Designing an antibody Fv against a DUF1842 protein

The target is a DUF1842 domain-containing protein from Desulfovibrionaceae, possibly just one domain of it: MPKLIYALMCADLIIDKESSSTSFIRTIEHAVVPELPSVLPPVYFASLWDLEGNEEAPFTVSLNLTDPSGQTTLLGIQEVAPATTVLHKMNFQLPGLKVEAEGKHLVSVAIKNGDNWETMAELPIFVFKSEGTA

The starting Fv, with its heavy chain (HC) and light chain (LC) each numbered sequentially, is: VH: QVQLVQSGAEVKKPGASVKVSCKAFGYTFTKSFIHWVRQAPGQGLEWVGWINPKNGYTNYAQKFQGRVTMTRDTSISTAYMELSRLRSDDTAVYYCARRYDPIHGLDIWGQGTMVTVSS VL: DIQMTQSPSSVSASVGDRVTIACRASESIYYNLNWYQQRPGKAPQLLIYAASLRQSGVPSRFSGSGSGTDFTLTINSLQPEDFATYYCQQLFSKHSTFGGGTKLEIK

All structures and binding effects here come from computation, not from experiment.

What happens with two replacements, LC Asn32 to Phe and LC Ser56 to Asn? The starting design, our first baseline, has no reliable placement on the target, so the old residues' contacts are unknown. The pair is predicted to impair binding and is dropped. The variant cannot be placed reliably either, leaving no contacts to explain the result.

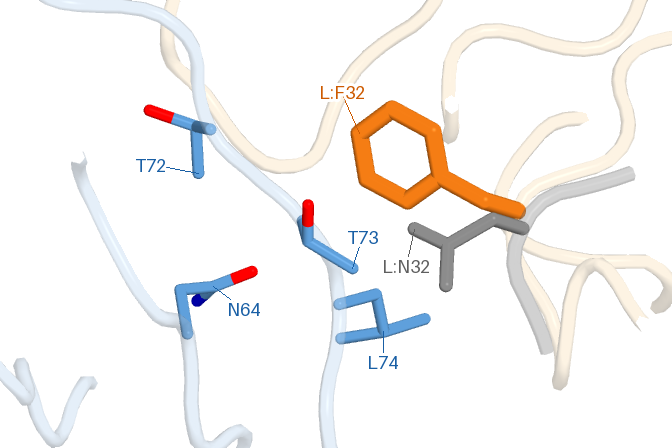
LC Asn32 to Phe, with the old side chain in gray, the new one in orange and target Asn64, Thr72, Thr73 and Leu74 in blue. Here and below, any dashes link polar atoms that lie close in one sampled model; the text follows the consensus of the predictions, so the two can differ.

How do HC Asn59 to His and HC Ile103 to Leu fare together? Again, the old residues have no known partners. Computed binding goes down, and the start remains the baseline. With the binding geometry still uncertain, neither replacement can be singled out.

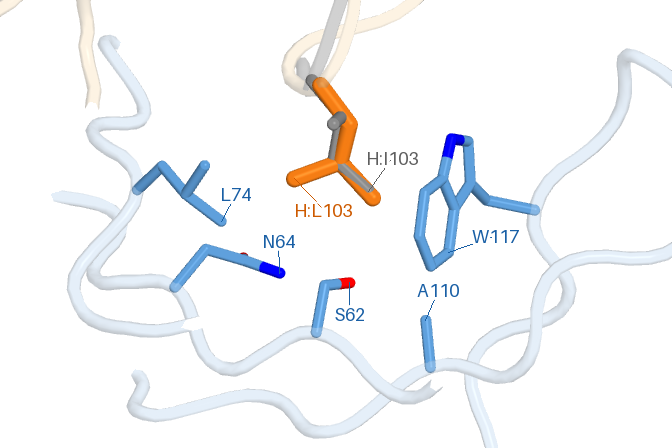
HC Ile103 to Leu, with target Ser62, Asn64, Leu74, Ala110 and Trp117.

What about LC Tyr30 to Leu with LC Leu53 to Phe, two more positions whose starting contacts are unknown? This pair is predicted to improve binding and becomes the baseline. The Fv now takes up a definite position, with LC Leu30 against target Leu75 and LC Phe53 against target Thr60, Ile77 and Lys112. Both offer nonpolar surface to side chains on the target's strands, a plausible source of the gain, though this variant alone cannot divide the credit.

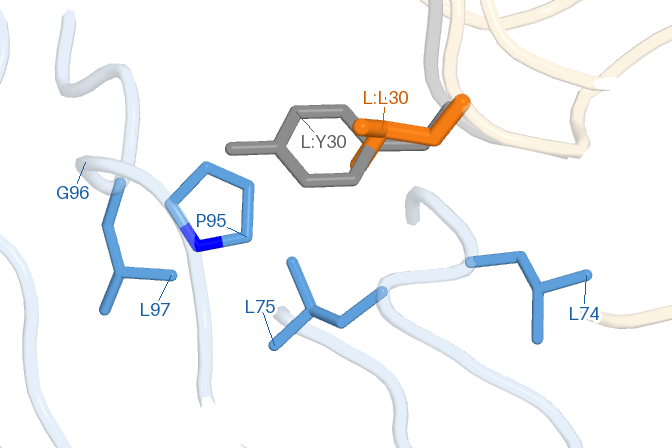
LC Tyr30 to Leu, with target Leu74, Leu75, Pro95, Gly96 and Leu97.

What comes of HC Ile103 to Val plus LC Phe92 to Thr? The isoleucine, in CDR-H3, rests on target Trp117, while the phenylalanine, in CDR-L3, only grazes target Gln71 and Thr73. The combination is expected to hurt binding and is set aside. The complex is no longer well defined. Both new side chains are smaller, so lost nonpolar surface at either site may be responsible.

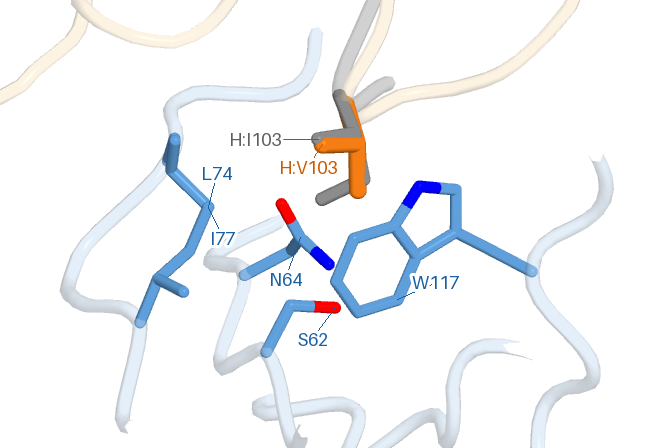
HC Ile103 to Val, with target Ser62, Asn64, Leu74, Ile77 and Trp117.

What does LC Phe53 to Leu do alone? It restores the starting residue where the ring meets target Thr60, Ile77 and Lys112. Computed binding is about the same, and the baseline keeps Phe. The leucine leans on target Trp117 instead, and HC Trp50 gains a hydrogen bond to target Gln71. Either hydrophobic residue seems to serve here, which points to LC Leu30 as the main source of the earlier gain.

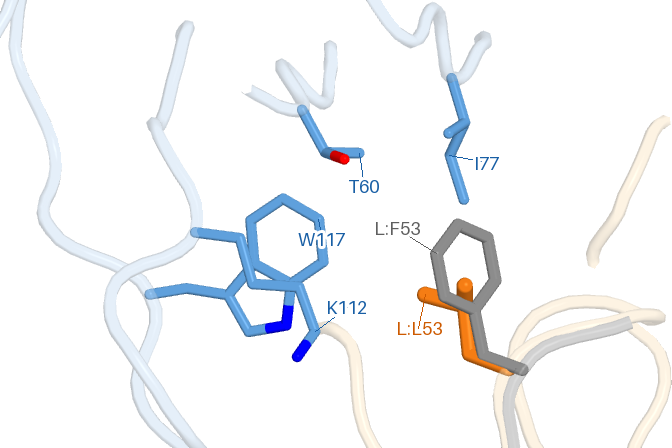
LC Phe53 to Leu, with target Thr60, Ile77, Lys112 and Trp117.

How does the design respond to LC Tyr49 to Trp? This framework tyrosine makes only glancing contact with target Lys112 and Trp117. The replacement is predicted to impair binding severely, so Tyr stays. The variant has no dependable placement on the target. Perhaps the larger indole does not fit, since even a lightly contacting residue can have little room to grow.

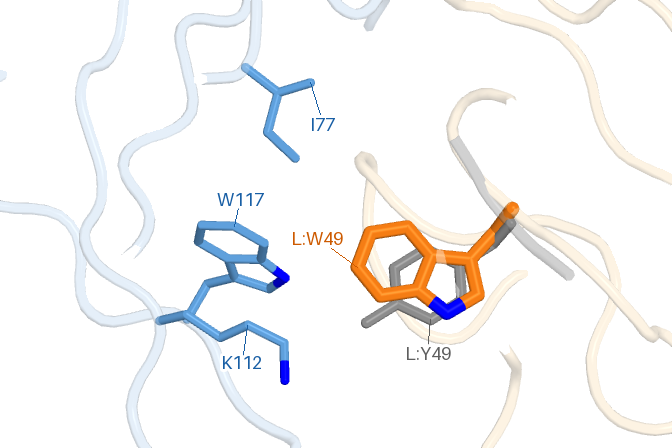
LC Tyr49 to Trp, with target Ile77, Lys112 and Trp117.

What if LC Tyr49 to Phe is paired with LC Lys94 to Gly? The tyrosine brushes target Lys112 and Trp117, and the lysine brushes target Gln71 and Glu100. Computed binding goes down, and neither replacement is kept. LC Phe49 has no stable partner, while the LC Gly94 backbone hydrogen-bonds to target Glu100. LC Ser93 trades its backbone bond to target Gln71 for a bond to target Lys98, HC Trp50 bonds to target Gln71, and HC Pro102 meets target Asn64. These gains do not explain the decline. The missing tyrosine hydroxyl or glycine's extra flexibility might.

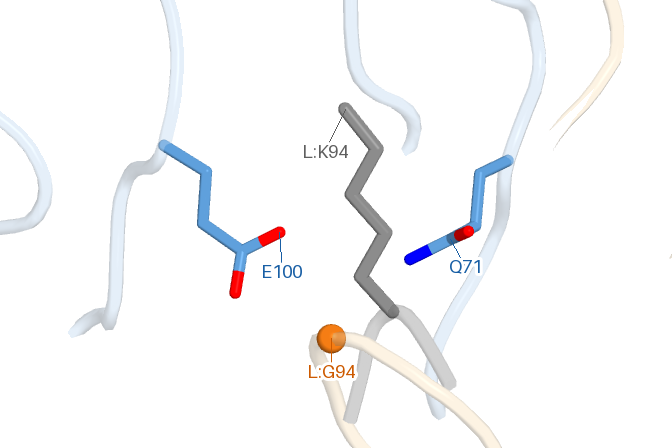
LC Lys94 to Gly, with target Gln71 and Glu100.

Where do LC Asn32 to Thr and LC Ala50 to Ile lead? The asparagine lies against target Leu74 and hydrogen-bonds to its backbone, and the alanine just reaches target Leu74 and Ile77. The pair is expected to hurt binding badly, so the baseline stands. No trustworthy arrangement of the complex emerges. Threonine may be too short to make the backbone bond, or isoleucine may crowd a space suited to alanine.

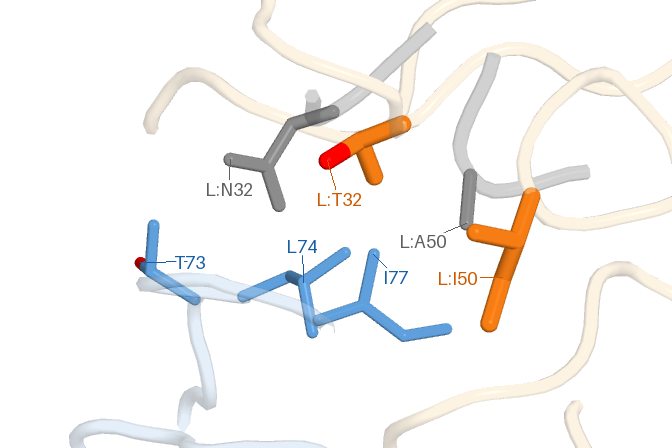
LC Asn32 to Thr and LC Ala50 to Ile, with target Thr73, Leu74 and Ile77.

What is the effect of HC Pro102 to Leu? This CDR-H3 proline sits against target Thr72. Computed binding goes up, and the leucine joins the baseline. It contacts target Trp117, while the hydrogen bond to target Gln71 passes from the LC Ser93 backbone to HC Trp50. A longer nonpolar side chain probably helps by reaching the tryptophan ring, and removing proline may also let the loop adjust.

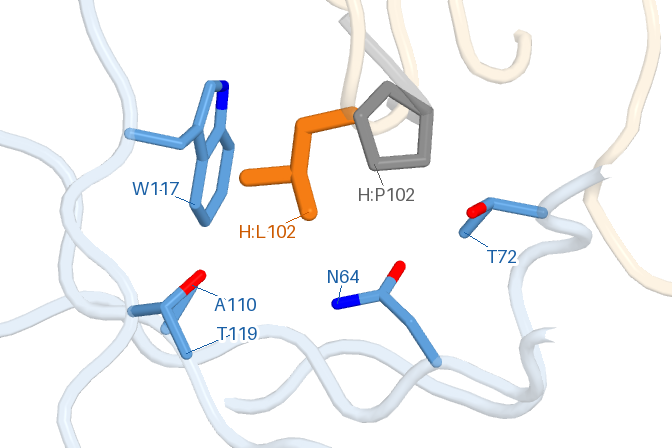
HC Pro102 to Leu, with target Asn64, Thr72, Ala110, Trp117 and Thr119.

How about HC Asn52 to Ser with HC Leu102 to Val? The asparagine, in CDR-H2, hydrogen-bonds to the backbone of Ser69 in a target loop, and the leucine touches target Trp117. Computed binding goes down sharply, and both replacements are discarded. HC Ser52 holds no lasting contact, and HC Val102 sits on target Thr72 as proline did. HC Phe33 loses its contact with target Gln71, although LC Ser93 regains its backbone bond there. Shorter reach at either replaced position is a likely cause.

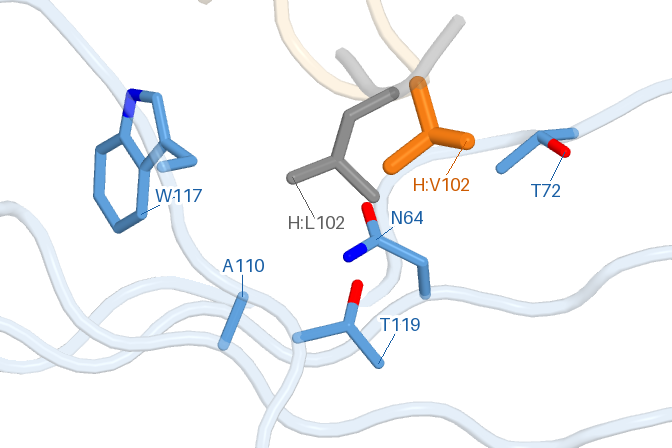
HC Leu102 to Val, with target Asn64, Thr72, Ala110, Trp117 and Thr119.

What follows from LC Ser93 to Tyr? In the baseline, this CDR-L3 serine only skims target Gln71. The replacement is predicted to improve binding and is carried forward. The tyrosine nestles among target Leu65, Thr73, Lys98 and Glu100 and hydrogen-bonds to the backbone of that lysine, while its own backbone bonds to target Gln71 and Thr73. Elsewhere, HC Leu102 meets target Asn64, LC Tyr31 meets target Ile77 and LC Lys94 meets target Glu100, though HC Trp50 loses its bond to target Gln71. The ring appears to fill space that serine left empty, with its hydroxyl as a polar anchor.

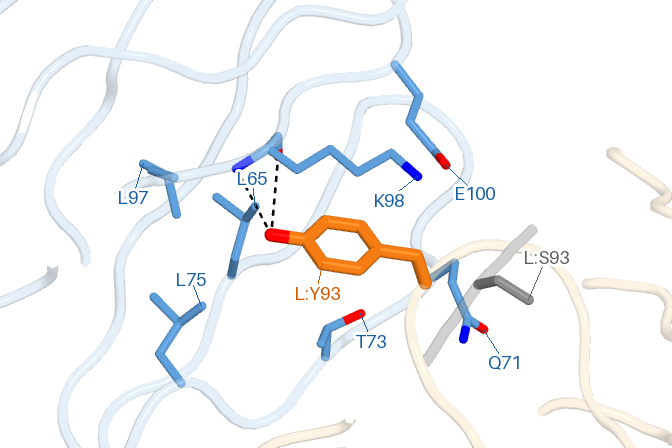
LC Ser93 to Tyr, with target Leu65, Gln71, Thr73, Lys98 and Glu100.

What do LC Asn32 to Leu and LC Tyr93 to Leu do together? The asparagine bonds to the backbone of target Leu74, and the tyrosine engages target Leu65, Gln71, Thr73, Lys98 and Glu100. The variant is predicted to impair binding greatly and is not adopted. Its position on the target becomes uncertain. A leucine side chain cannot form hydrogen bonds, so losing either polar anchor could account for this.

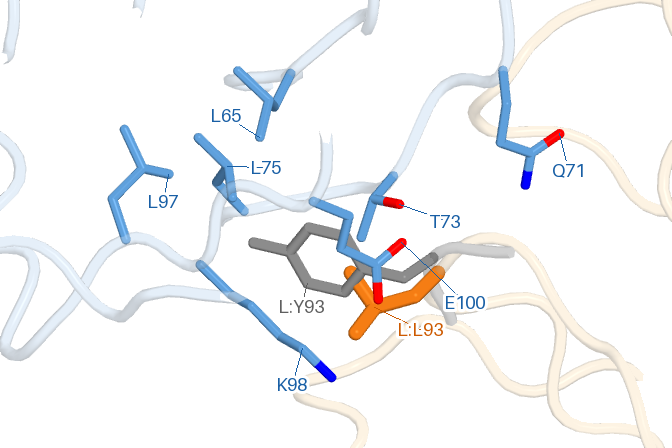
LC Tyr93 to Leu, overlaid on the baseline's pose, with target Leu65, Gln71, Thr73, Lys98 and Glu100.

How does LC Tyr49 to Ser fare alongside LC Ser56 to Leu? By now the tyrosine hydrogen-bonds to target Trp117, and the serine touches and bonds to target Asp115. These replacements are expected to hurt binding a great deal, leaving the baseline unchanged. LC Ser49 finds no consistent partner, and LC Leu56 hardly reaches the aspartate. LC Tyr31, Phe53 and Tyr93 lose contact with target Ile77, Thr60 and Leu65, respectively. Removing the polar links seems to loosen the wider light-chain fit, despite a new salt bridge from LC Glu27 to target Lys98 and a bond from HC Trp50 to target Gln71.

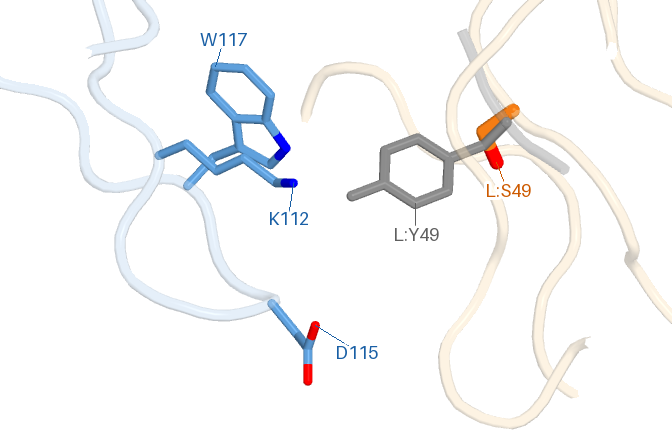
LC Tyr49 to Ser, with target Lys112, Asp115 and Trp117.

What happens with LC Leu91 to Arg and LC Lys94 to Ser? The leucine makes faint contact with target Gln71, and the lysine lies against target Glu100. Computed binding goes up, making this variant the baseline. LC Arg91 hydrogen-bonds to both the backbone and side chain of target Thr72, and LC Ser94 bonds to target Glu100. HC Arg99 shifts its bond from that threonine's backbone to its side chain, the HC Leu102 backbone also bonds to the threonine, and HC Ile103 meets target Asn64. This richer polar network probably explains the gain, though neither replacement is tested alone.

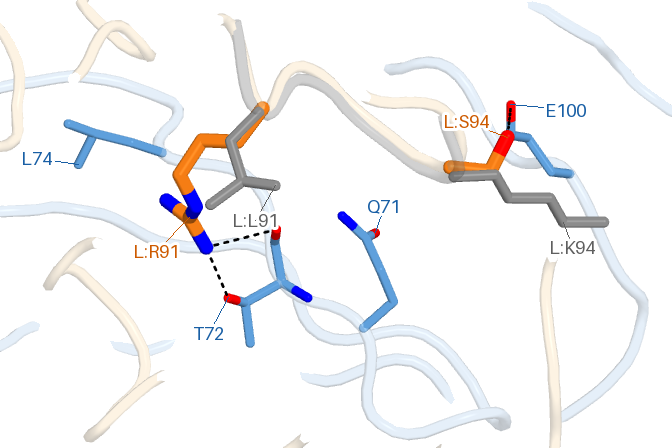
LC Leu91 to Arg and LC Lys94 to Ser, with target Gln71, Thr72, Leu74 and Glu100.

That variant is the best overall, with a confidently modelled interface and predicted binding far better than the start's. It carries LC Tyr30 to Leu, Leu53 to Phe, Leu91 to Arg, Ser93 to Tyr and Lys94 to Ser, plus HC Pro102 to Leu.

Its sequence is: VH: QVQLVQSGAEVKKPGASVKVSCKAFGYTFTKSFIHWVRQAPGQGLEWVGWINPKNGYTNYAQKFQGRVTMTRDTSISTAYMELSRLRSDDTAVYYCARRYDLIHGLDIWGQGTMVTVSS VL: DIQMTQSPSSVSASVGDRVTIACRASESILYNLNWYQQRPGKAPQLLIYAASFRQSGVPSRFSGSGSGTDFTLTINSLQPEDFATYYCQQRFYSHSTFGGGTKLEIK

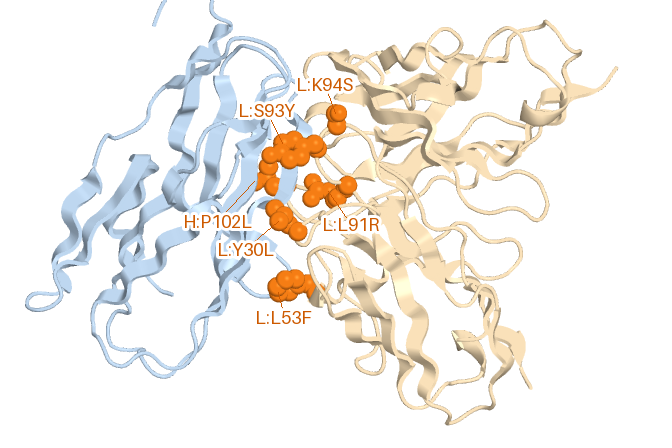
The final complex, with the target in pale blue, the Fv in pale orange and side chains that differ from the start as orange spheres.

For this target, the predictions favor nonpolar contact with the strand side chains: leucine at LC 30 against target Leu75, Phe or Leu at LC 53, and leucine at HC 102 beside HC Ile103. In the final model, that CDR-H3 pair covers target Thr72, Asn64 and Trp117. Tyrosine is favored at LC 93, where it combines ring packing with hydrogen bonds.

They also favor well-placed polar groups: LC Arg91 and HC Arg99 at target Thr72, LC Asn32 at the target Leu74 backbone, HC Asn52 at the target Ser69 backbone, LC Tyr49 at target Trp117, and LC Ser56 and Ser94 at target Asp115 and Glu100. Support for these comes mostly from contacts and paired replacements, so their individual worth is less certain. The predictions argue against swapping such hydrogen-bonding groups for hydrophobic ones, shortening HC 102 or 103 to valine, and enlarging LC 49 to tryptophan.